Q: The target is the late promoter transcription accessory protein.

Target sequence: MRYQDVVIERLRQGLASVDHGIAQTFVDECSSPASSLYEFSDRVNRHFAGLLQTCGVKPQPRDFEVPEDNDAIPYWIEDLENRVHPVLKSTRGKKDGTESTAA

Starting nanobody, numbered sequentially along the chain: QVQLQESGGGLVQPGGSLRLSCAASGFTISDRNMYWVRQAPEKGLEWVSTIIRYRGTIYYKDSVKGRFTVSRDNAKNTLYLQMNSLKPEDAAQYYCATYDPYSRNYAYRGQGTQVTVSS

Structure prediction before any mutation:
């Protein structure tokens, strides 16, 4: 599915600007072919929900559900990054900045 | 079984306001992503806004952001588009829609309601 490749590459680029390891894990978990649009969306949603949970944030159900319309994708990505990246930077800064400060 | 009916269009001057309504039947409006799209004469459909099912996050096309507001009244099963500061470029037939993921378009929509902006 062509649009899922676009979504993956855009999300990877944003994650790589925060942490290359996080970006690679995202690709590893989410880039395999999905049998449907809804399977892809569920995968992405579970990935980001799990990622935030490792940072001590409890997401709401479907907080990261991928919209089905191509027109909304750039806006959805911006919204996701605004919610996710600050949490990652805060947590990873604590770990990476002072050997054991990540929480 | 899915039916959508748009209303509230009309003739306004530049800078004016209109509130469009979209009455839904055959499904619960909060259970699906809902869309506002528009079509000017001799043009294709243009996406205006998306409201995401469940949590209700709203995305707007850049050219309408700050001027248009989407809302949803679940008790009336109705979607609204409040349009302020209307411009001649906003003149179009407006539709509310659901998205068909198999054909990848806004296939399920009503007959639309006309918005005309002229001085």
């Amino acid at each position: 599915m062509r649009y899922q490749d676009v979504v993956i590459e855009r999300l990877r680029q944003g994650l790589a600007s925060v942490d290359h390891g996080i970006a690679q894990t995202f690709v590893d978990e989410c880039s395999s072919p999905a049998s449907s649009l809804y399977e892809f969306s569920d995968r992405v949603n579970r990935h980001f929900a799990g990622l935030l949970q490792t940072c001590g944030v409890k997401p709401q159900p479907r907080d990261f559900e991928v919209p089905e319309d191509n027109d909304a994708i750039p806006y959805w990505i911006e919204d996701l990054e605004n919610r996710v990246h600050p949490v990652l930077k805060s947590t990873r800064g604590k770990k990476d900045g002072t050997e054991s400060t990540a929480a | 079984q899915v039916q959508l009916q748009e209303s509230g269009g009309g003739l306004v001057q530049p800078g004016g306001s209109l509130r469009l309504s979209c009455a839904a039947s055959g499904f619960t409006i909060s259970d699906r992503n809902m869309y506002w799209v528009r079509q000017a004469p001799e043009k294709g459909l243009e996406w205006v806004s998306t409201i995401i099912r469940y949590r209700g996050t709203i995305y707007y096309k850049d050219s309408v952001k700050g001027r248009f507001t989407v809302s949803r009244d679940n008790a009336k099963n109705t979607l609204y588009l409040q349009m302020n500061s209307l411009k001649p470029e906003d003149a179009a037939q407006y539709y509310c829609a659901t998205y068909d993921p198999y054909s990848r378009n806004y296939a399920y929509r009503g007959q639309g309601t006309q918005v005309t902006v002229s001085s």

All structures and binding effects here are predicted, not measured.

The first candidate is Pro101Val in the binder's CDR3, where the proline only grazes target Leu37 and Tyr38. What happens?

A: The modelled interface deteriorates, and the binder cannot be placed reliably. Proline's rigid ring may help shape the loop. The starting design remains the baseline.

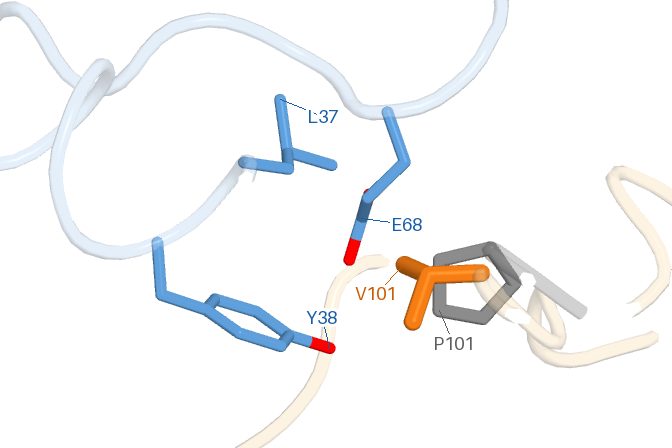
Pro101Val, with the old side chain gray, the new one orange, and target Leu37, Tyr38 and Glu68 blue. Only one of the repeated predictions is pictured each time, with dashes for its possible hydrogen bonds; the description keeps to bonds found in a majority of the models.

Q: What about Thr57Lys + Arg104Asp? Thr57 in CDR2 brushes target Asp79, and Arg104 in CDR3 brushes target Tyr3, Leu37 and Asn70.

A: This pair makes the modelled interface deteriorate, with no dependable pose. An added carboxylate may suit this acidic site poorly, but the two effects cannot be separated.

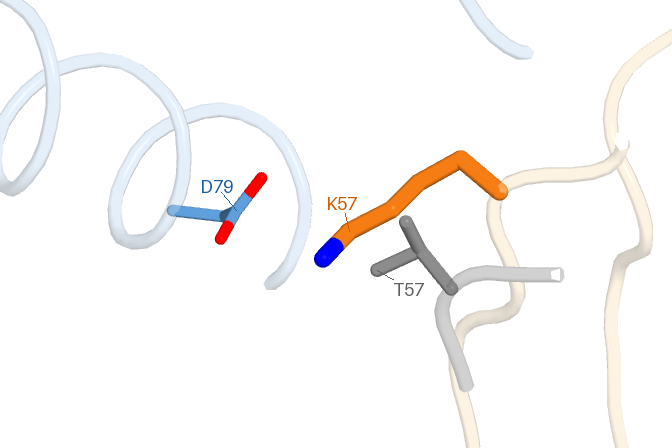
Thr57Lys with target Asp79.

Q: And Asn33Lys + Pro101Ile? Asn33 in CDR1 just reaches target Glu68, while Pro101 lightly touches target Leu37 and Tyr38.

A: The modelled interface deteriorates sharply. The binder's placement is uncertain, so contacts offer no explanation.

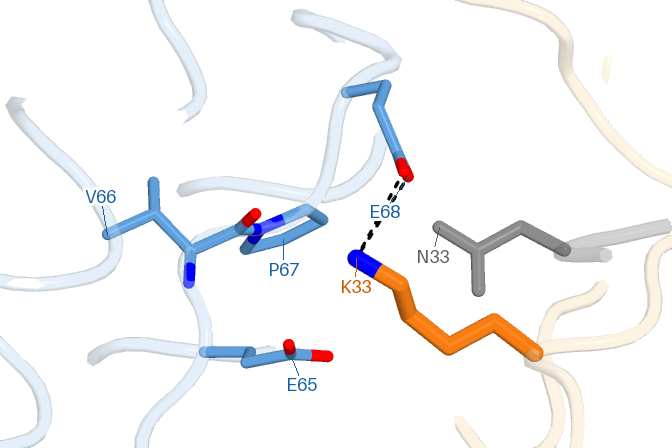
Asn33Lys with target Glu65, Val66, Pro67 and Glu68.

Q: Binder Tyr35, in CDR1, hydrogen-bonds to target Glu68 and Asp69 and rests against the latter. What does Tyr35Arg do?

A: It improves the modelled interface greatly and becomes the baseline. Arg35 keeps the packing and forms a salt bridge with target Asp69. A positive charge facing this acidic loop apparently outweighs the loss of binder Tyr106's contacts with target Asp69 and Asp71.

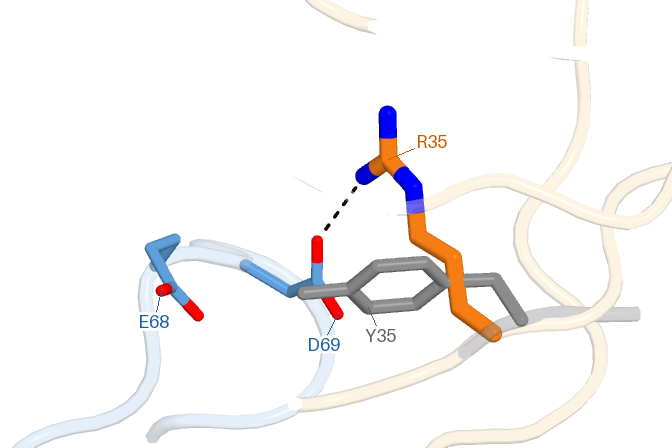
Tyr35Arg with target Glu68 and Asp69.

Q: How does Arg53Trp + Tyr59Lys fare in CDR2? Arg53 forms a salt bridge with target Glu65, near the like-charged target Arg62. Tyr59 lies against target Tyr75, Trp76 and Asp79, hydrogen-bonding to the aspartate.

A: The modelled interface deteriorates heavily, and no trustworthy pose emerges. Removing a charge pair, an aromatic contact with the target helix, or both could be responsible.

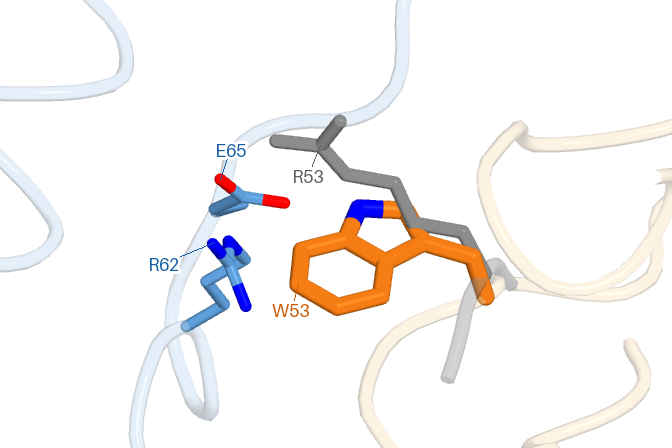
Arg53Trp laid onto the earlier design's pose, with target Arg62 and Glu65.

Q: What of Arg35Tyr + Tyr54Phe? Arg35 pairs with target Asp69, and Tyr54 in CDR2 leans on target Arg62.

A: There is a large deterioration in the modelled interface, with the pose unresolved. Undoing the favorable arginine is the likely cause, though Phe54 may contribute.

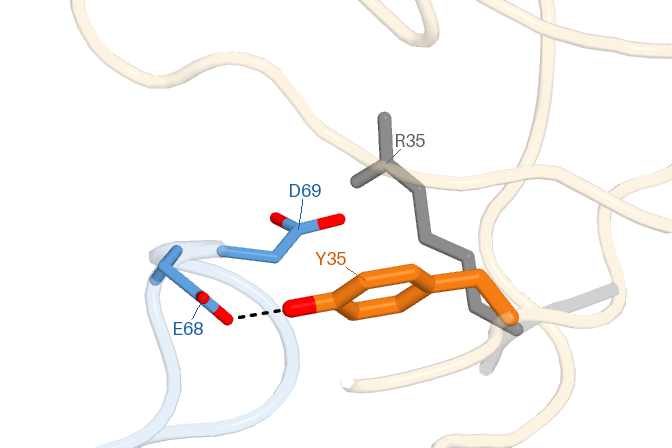
Arg35Tyr with target Glu68 and Asp69.

Q: In the baseline, binder Asn33 hydrogen-bonds to target Glu68. What follows from Asn33Leu?

A: The modelled interface deteriorates markedly. Leu33 contacts target Pro67 and Asp69, and binder Arg35 gains a salt bridge to target Asp71, yet neither seems to compensate for losing a hydrogen-bond donor beside the acidic loop.

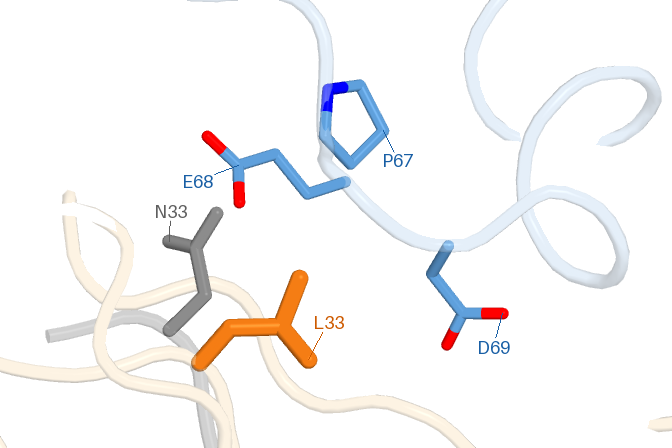
Asn33Leu with target Pro67, Glu68 and Asp69.

Q: Binder Arg55, in CDR2, touches target Asp63 and forms a salt bridge with target Asp79, close to target Arg83. What about Arg55Tyr?

A: With tyrosine, the modelled interface deteriorates severely and the binder has no reliable placement. Arginine's attraction to the nearby acids probably outweighs any repulsion from target Arg83.

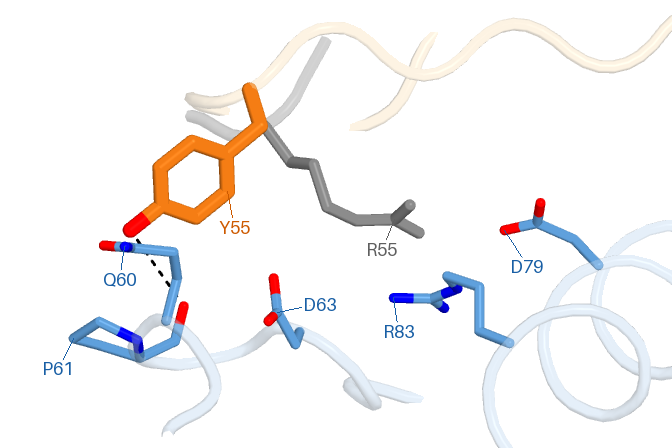
Arg55Tyr with target Asp63, Asp79 and Arg83.

Q: Next is Ile52Met + Tyr99Phe. Ile52 in CDR2 scarcely reaches target Pro67, and Tyr99 in CDR3 sits against target Glu68. How does it compare?

A: The modelled interface improves, and both replacements join the baseline. Met52 fits against target Glu65 and Pro67, while Phe99 keeps the contact with target Glu68. Binder Asn33 adds a hydrogen bond to target Glu65, and binder Trp47 and Arg55 now meet target Asp69 and Arg83, respectively. Methionine's flexible reach may help, but neither replacement is assessed alone.

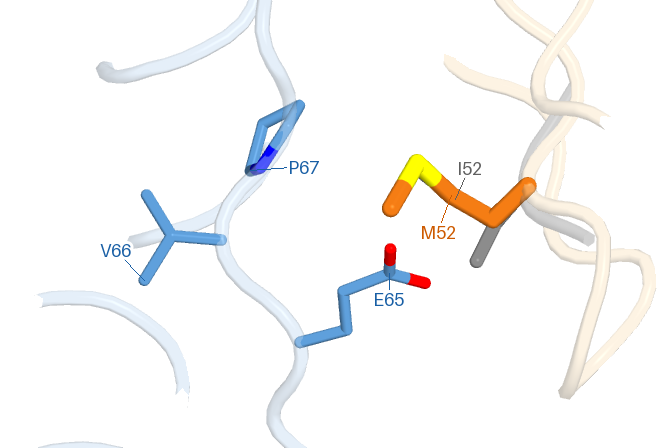
Ile52Met with target Glu65, Val66 and Pro67.

Q: And Phe99Arg + Arg104Lys? Phe99 contacts target Glu68, and Arg104 now rests on target Tyr38.

A: Here the modelled interface deteriorates. Arg99 touches target Glu68 without forming a salt bridge, and Lys104 finds no lasting contact. Binder Arg55 gains a salt bridge to target Asp63, but binder Asn33 loses its bond to target Glu65. Simply placing a positive charge near an acid seems insufficient.

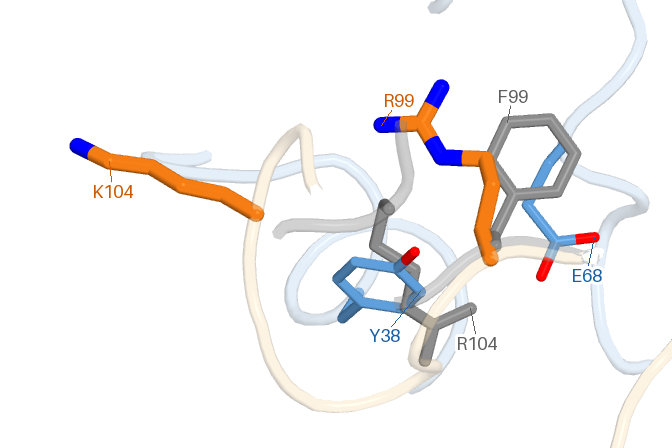
Phe99Arg + Arg104Lys with target Tyr38 and Glu68, the old binder laid onto the new pose.

Q: What does Asn33Phe + Thr57His give? Asn33 hydrogen-bonds to target Glu65 and Glu68, while Thr57 skims target Asp79.

A: The modelled interface deteriorates steeply. Phe33 lies against target Glu65 and Pro67, and His57 has no consistent partner. Binder Arg35 gains a salt bridge to target Asp71, but binder Trp47 loses target Asp69, and binder Arg55 loses target Asp63 and Asp79. Losing asparagine's hydrogen bonds plausibly contributes, as with leucine.

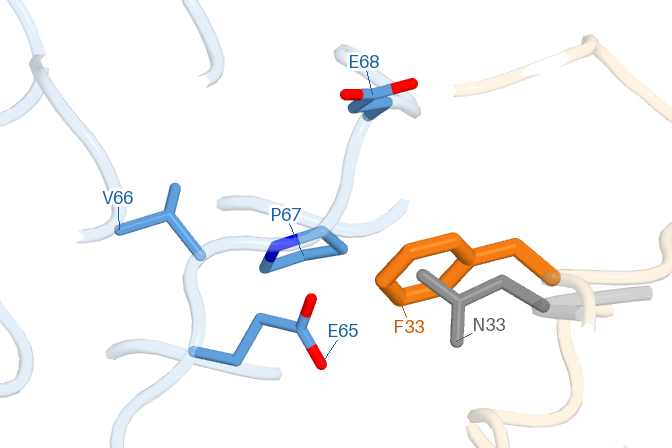
Asn33Phe with target Glu65, Val66, Pro67 and Glu68.

Q: Consider Tyr54Gln + Arg104Pro, where the old residues lean on target Arg62 and Tyr38, respectively. What is the result?

A: The pair improves the modelled interface and is carried forward. Gln54 and Pro104 keep those same partners, and binder Arg55 gains a salt bridge to target Asp63. Proline may stiffen CDR3, or glutamine may let CDR2 settle differently; their shares are unknown.

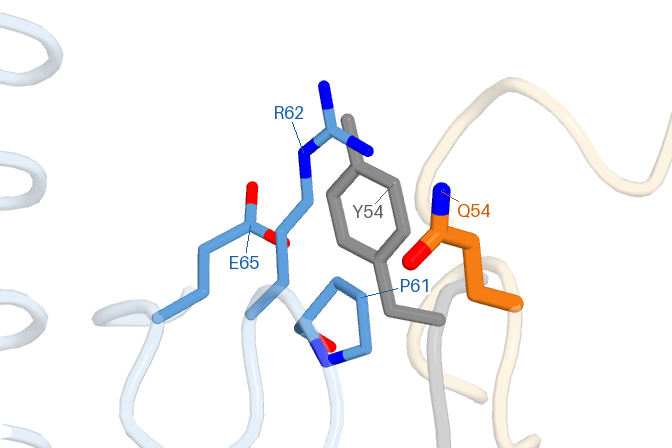
Tyr54Gln with target Pro61, Arg62 and Glu65.

Q: How about Asn33His + Phe99Lys? Asn33 hydrogen-bonds to target Glu65 and Glu68, and both old residues pack against that second glutamate.

A: The modelled interface deteriorates greatly. Both new residues still touch target Glu68, but the hydrogen bonds are gone. Histidine is polar, yet may lack the geometry of asparagine's amide; losing the Phe99 ring could also matter.

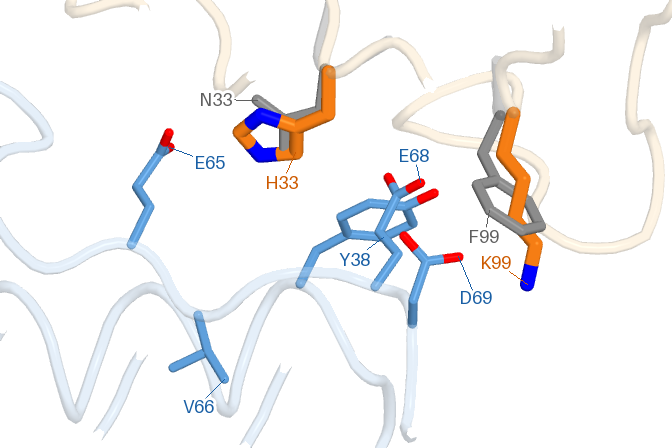
Asn33His + Phe99Lys with target Tyr38, Glu65, Glu68 and Asp69.

Q: What happens with Arg53Ser + Arg55Gln? Arg53 pairs with target Glu65 and touches target Arg62, while Arg55 pairs with target Asp63 near target Arg83.

A: A large deterioration of the modelled interface follows. Ser53 hydrogen-bonds to target Arg62 and Gln55 touches target Asp63. Relieving the like-charge encounters apparently cannot repay two lost salt bridges.

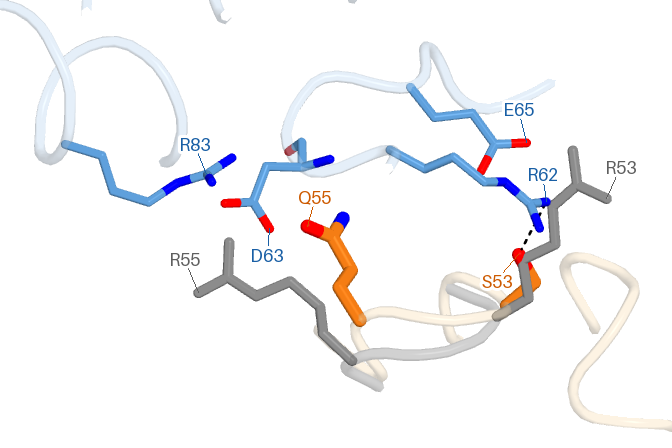
Arg53Ser + Arg55Gln with target Arg62, Asp63, Glu65 and Arg83.

Q: And Arg55Leu alone, replacing the arginine paired with target Asp63?

A: The modelled interface deteriorates sharply. Leu55 meets target Gln60 and Asp63 without a salt bridge, and binder Gln54 loses contact with target Arg62. As with tyrosine, uncharged bulk seems a poor substitute here.

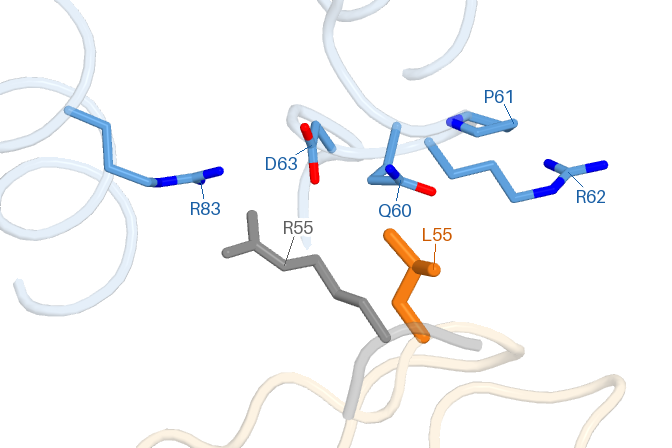
Arg55Leu with target Gln60, Arg62, Asp63 and Arg83.

Q: What about Arg53Met + Tyr59Phe? Arg53 engages target Arg62 and Glu65; Tyr59 covers target Tyr75, Trp76 and Asp79, hydrogen-bonding to the aspartate.

A: Together they make the modelled interface deteriorate severely. Met53 touches target Glu65, and Phe59 keeps all three helix contacts. With so much packing preserved, the missing salt bridge, hydrogen bond or both probably explain it.

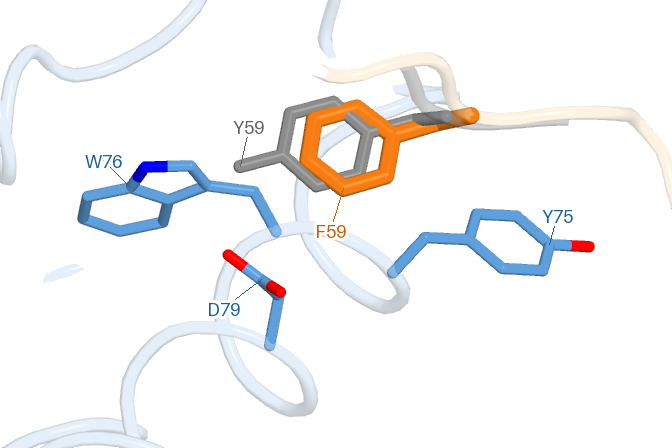
Tyr59Phe with target Tyr75, Trp76 and Asp79.

Q: How does Arg53Gln + Asp100Tyr fare? Arg53 bridges to target Glu65 beside target Arg62, and Asp100 in CDR3 grazes target Tyr38.

A: The modelled interface deteriorates heavily. Gln53 hydrogen-bonds to target Arg62, Tyr100 remains marginal, and binder Gln54 gains packing and a hydrogen bond to the backbone of target Pro61. The lost charge pair is again a plausible cause, though it is not isolated.

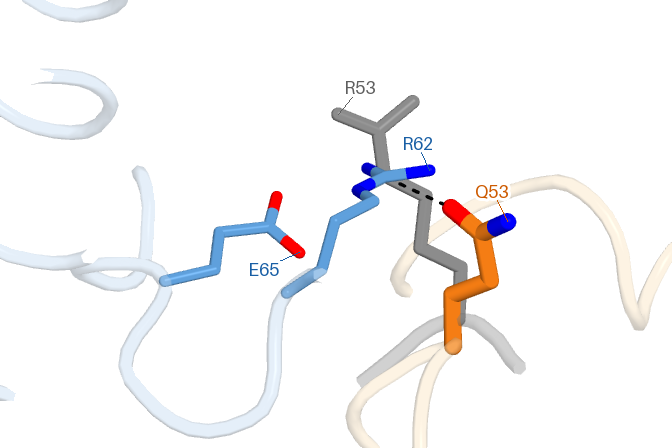
Arg53Gln with target Arg62 and Glu65.

Q: And Arg35Asn + Tyr59Asn? Arg35 now forms salt bridges with target Glu68 and Asp69, while Tyr59 contacts target Tyr75, Trp76 and Asp79.

A: The modelled interface deteriorates by a wide margin, leaving no credible pose. The short, neutral asparagines probably supply neither the charge nor the broad packing surface they replace.

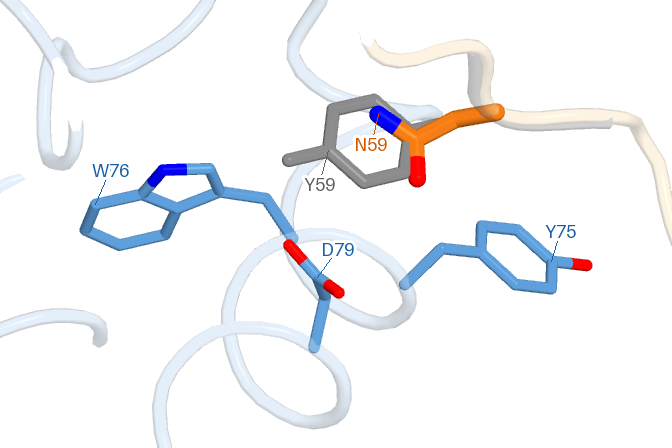
Tyr59Asn laid onto the earlier design's pose, with target Tyr75, Trp76 and Asp79.

Q: Which candidate is best overall?

A: It is the one carrying Tyr35Arg + Ile52Met + Tyr54Gln + Tyr99Phe + Arg104Pro. Its modelled interface improves greatly on the start and is predicted with confidence.

Final sequence: QVQLQESGGGLVQPGGSLRLSCAASGFTISDRNMRWVRQAPEKGLEWVSTIMRQRGTIYYKDSVKGRFTVSRDNAKNTLYLQMNSLKPEDAAQYYCATFDPYSPNYAYRGQGTQVTVSS

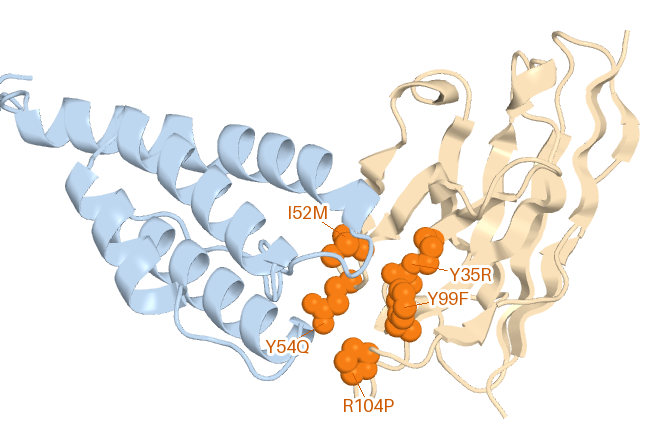
The final complex, with the target pale blue, the binder pale orange, and side chains that differ from the start as orange spheres.

Q: What does this target want from a binder?

A: The predictions favor well-placed positive charges and hydrogen-bond donors along its acidic loop. Binder Arg35 pairs with target Glu68 and Asp69, binder Arg53 with target Glu65, and binder Arg55 with target Asp63, while the small amide of binder Asn33 bonds to both glutamates. Single replacements support positions 33, 35 and 55; the case for 53 rests on paired ones.

On the target helix, the favored design places binder Tyr59 against Tyr75, Trp76 and Asp79, using both ring and hydroxyl. Binder Trp47 and Asp62 also contact that helix, and binder Thr50 bonds to target Asp69, though no candidate varies these three. Packing from binder Met52 with Phe99, and Gln54 with Pro104, is favored in those pairs.

The predictions argue against neutralizing the three arginines, enlarging Asn33 or exchanging Pro101, and, less directly, against replacing Tyr59 or putting a positive charge at binder position 99. They favor added packing only where the key salt bridges and hydrogen bonds survive.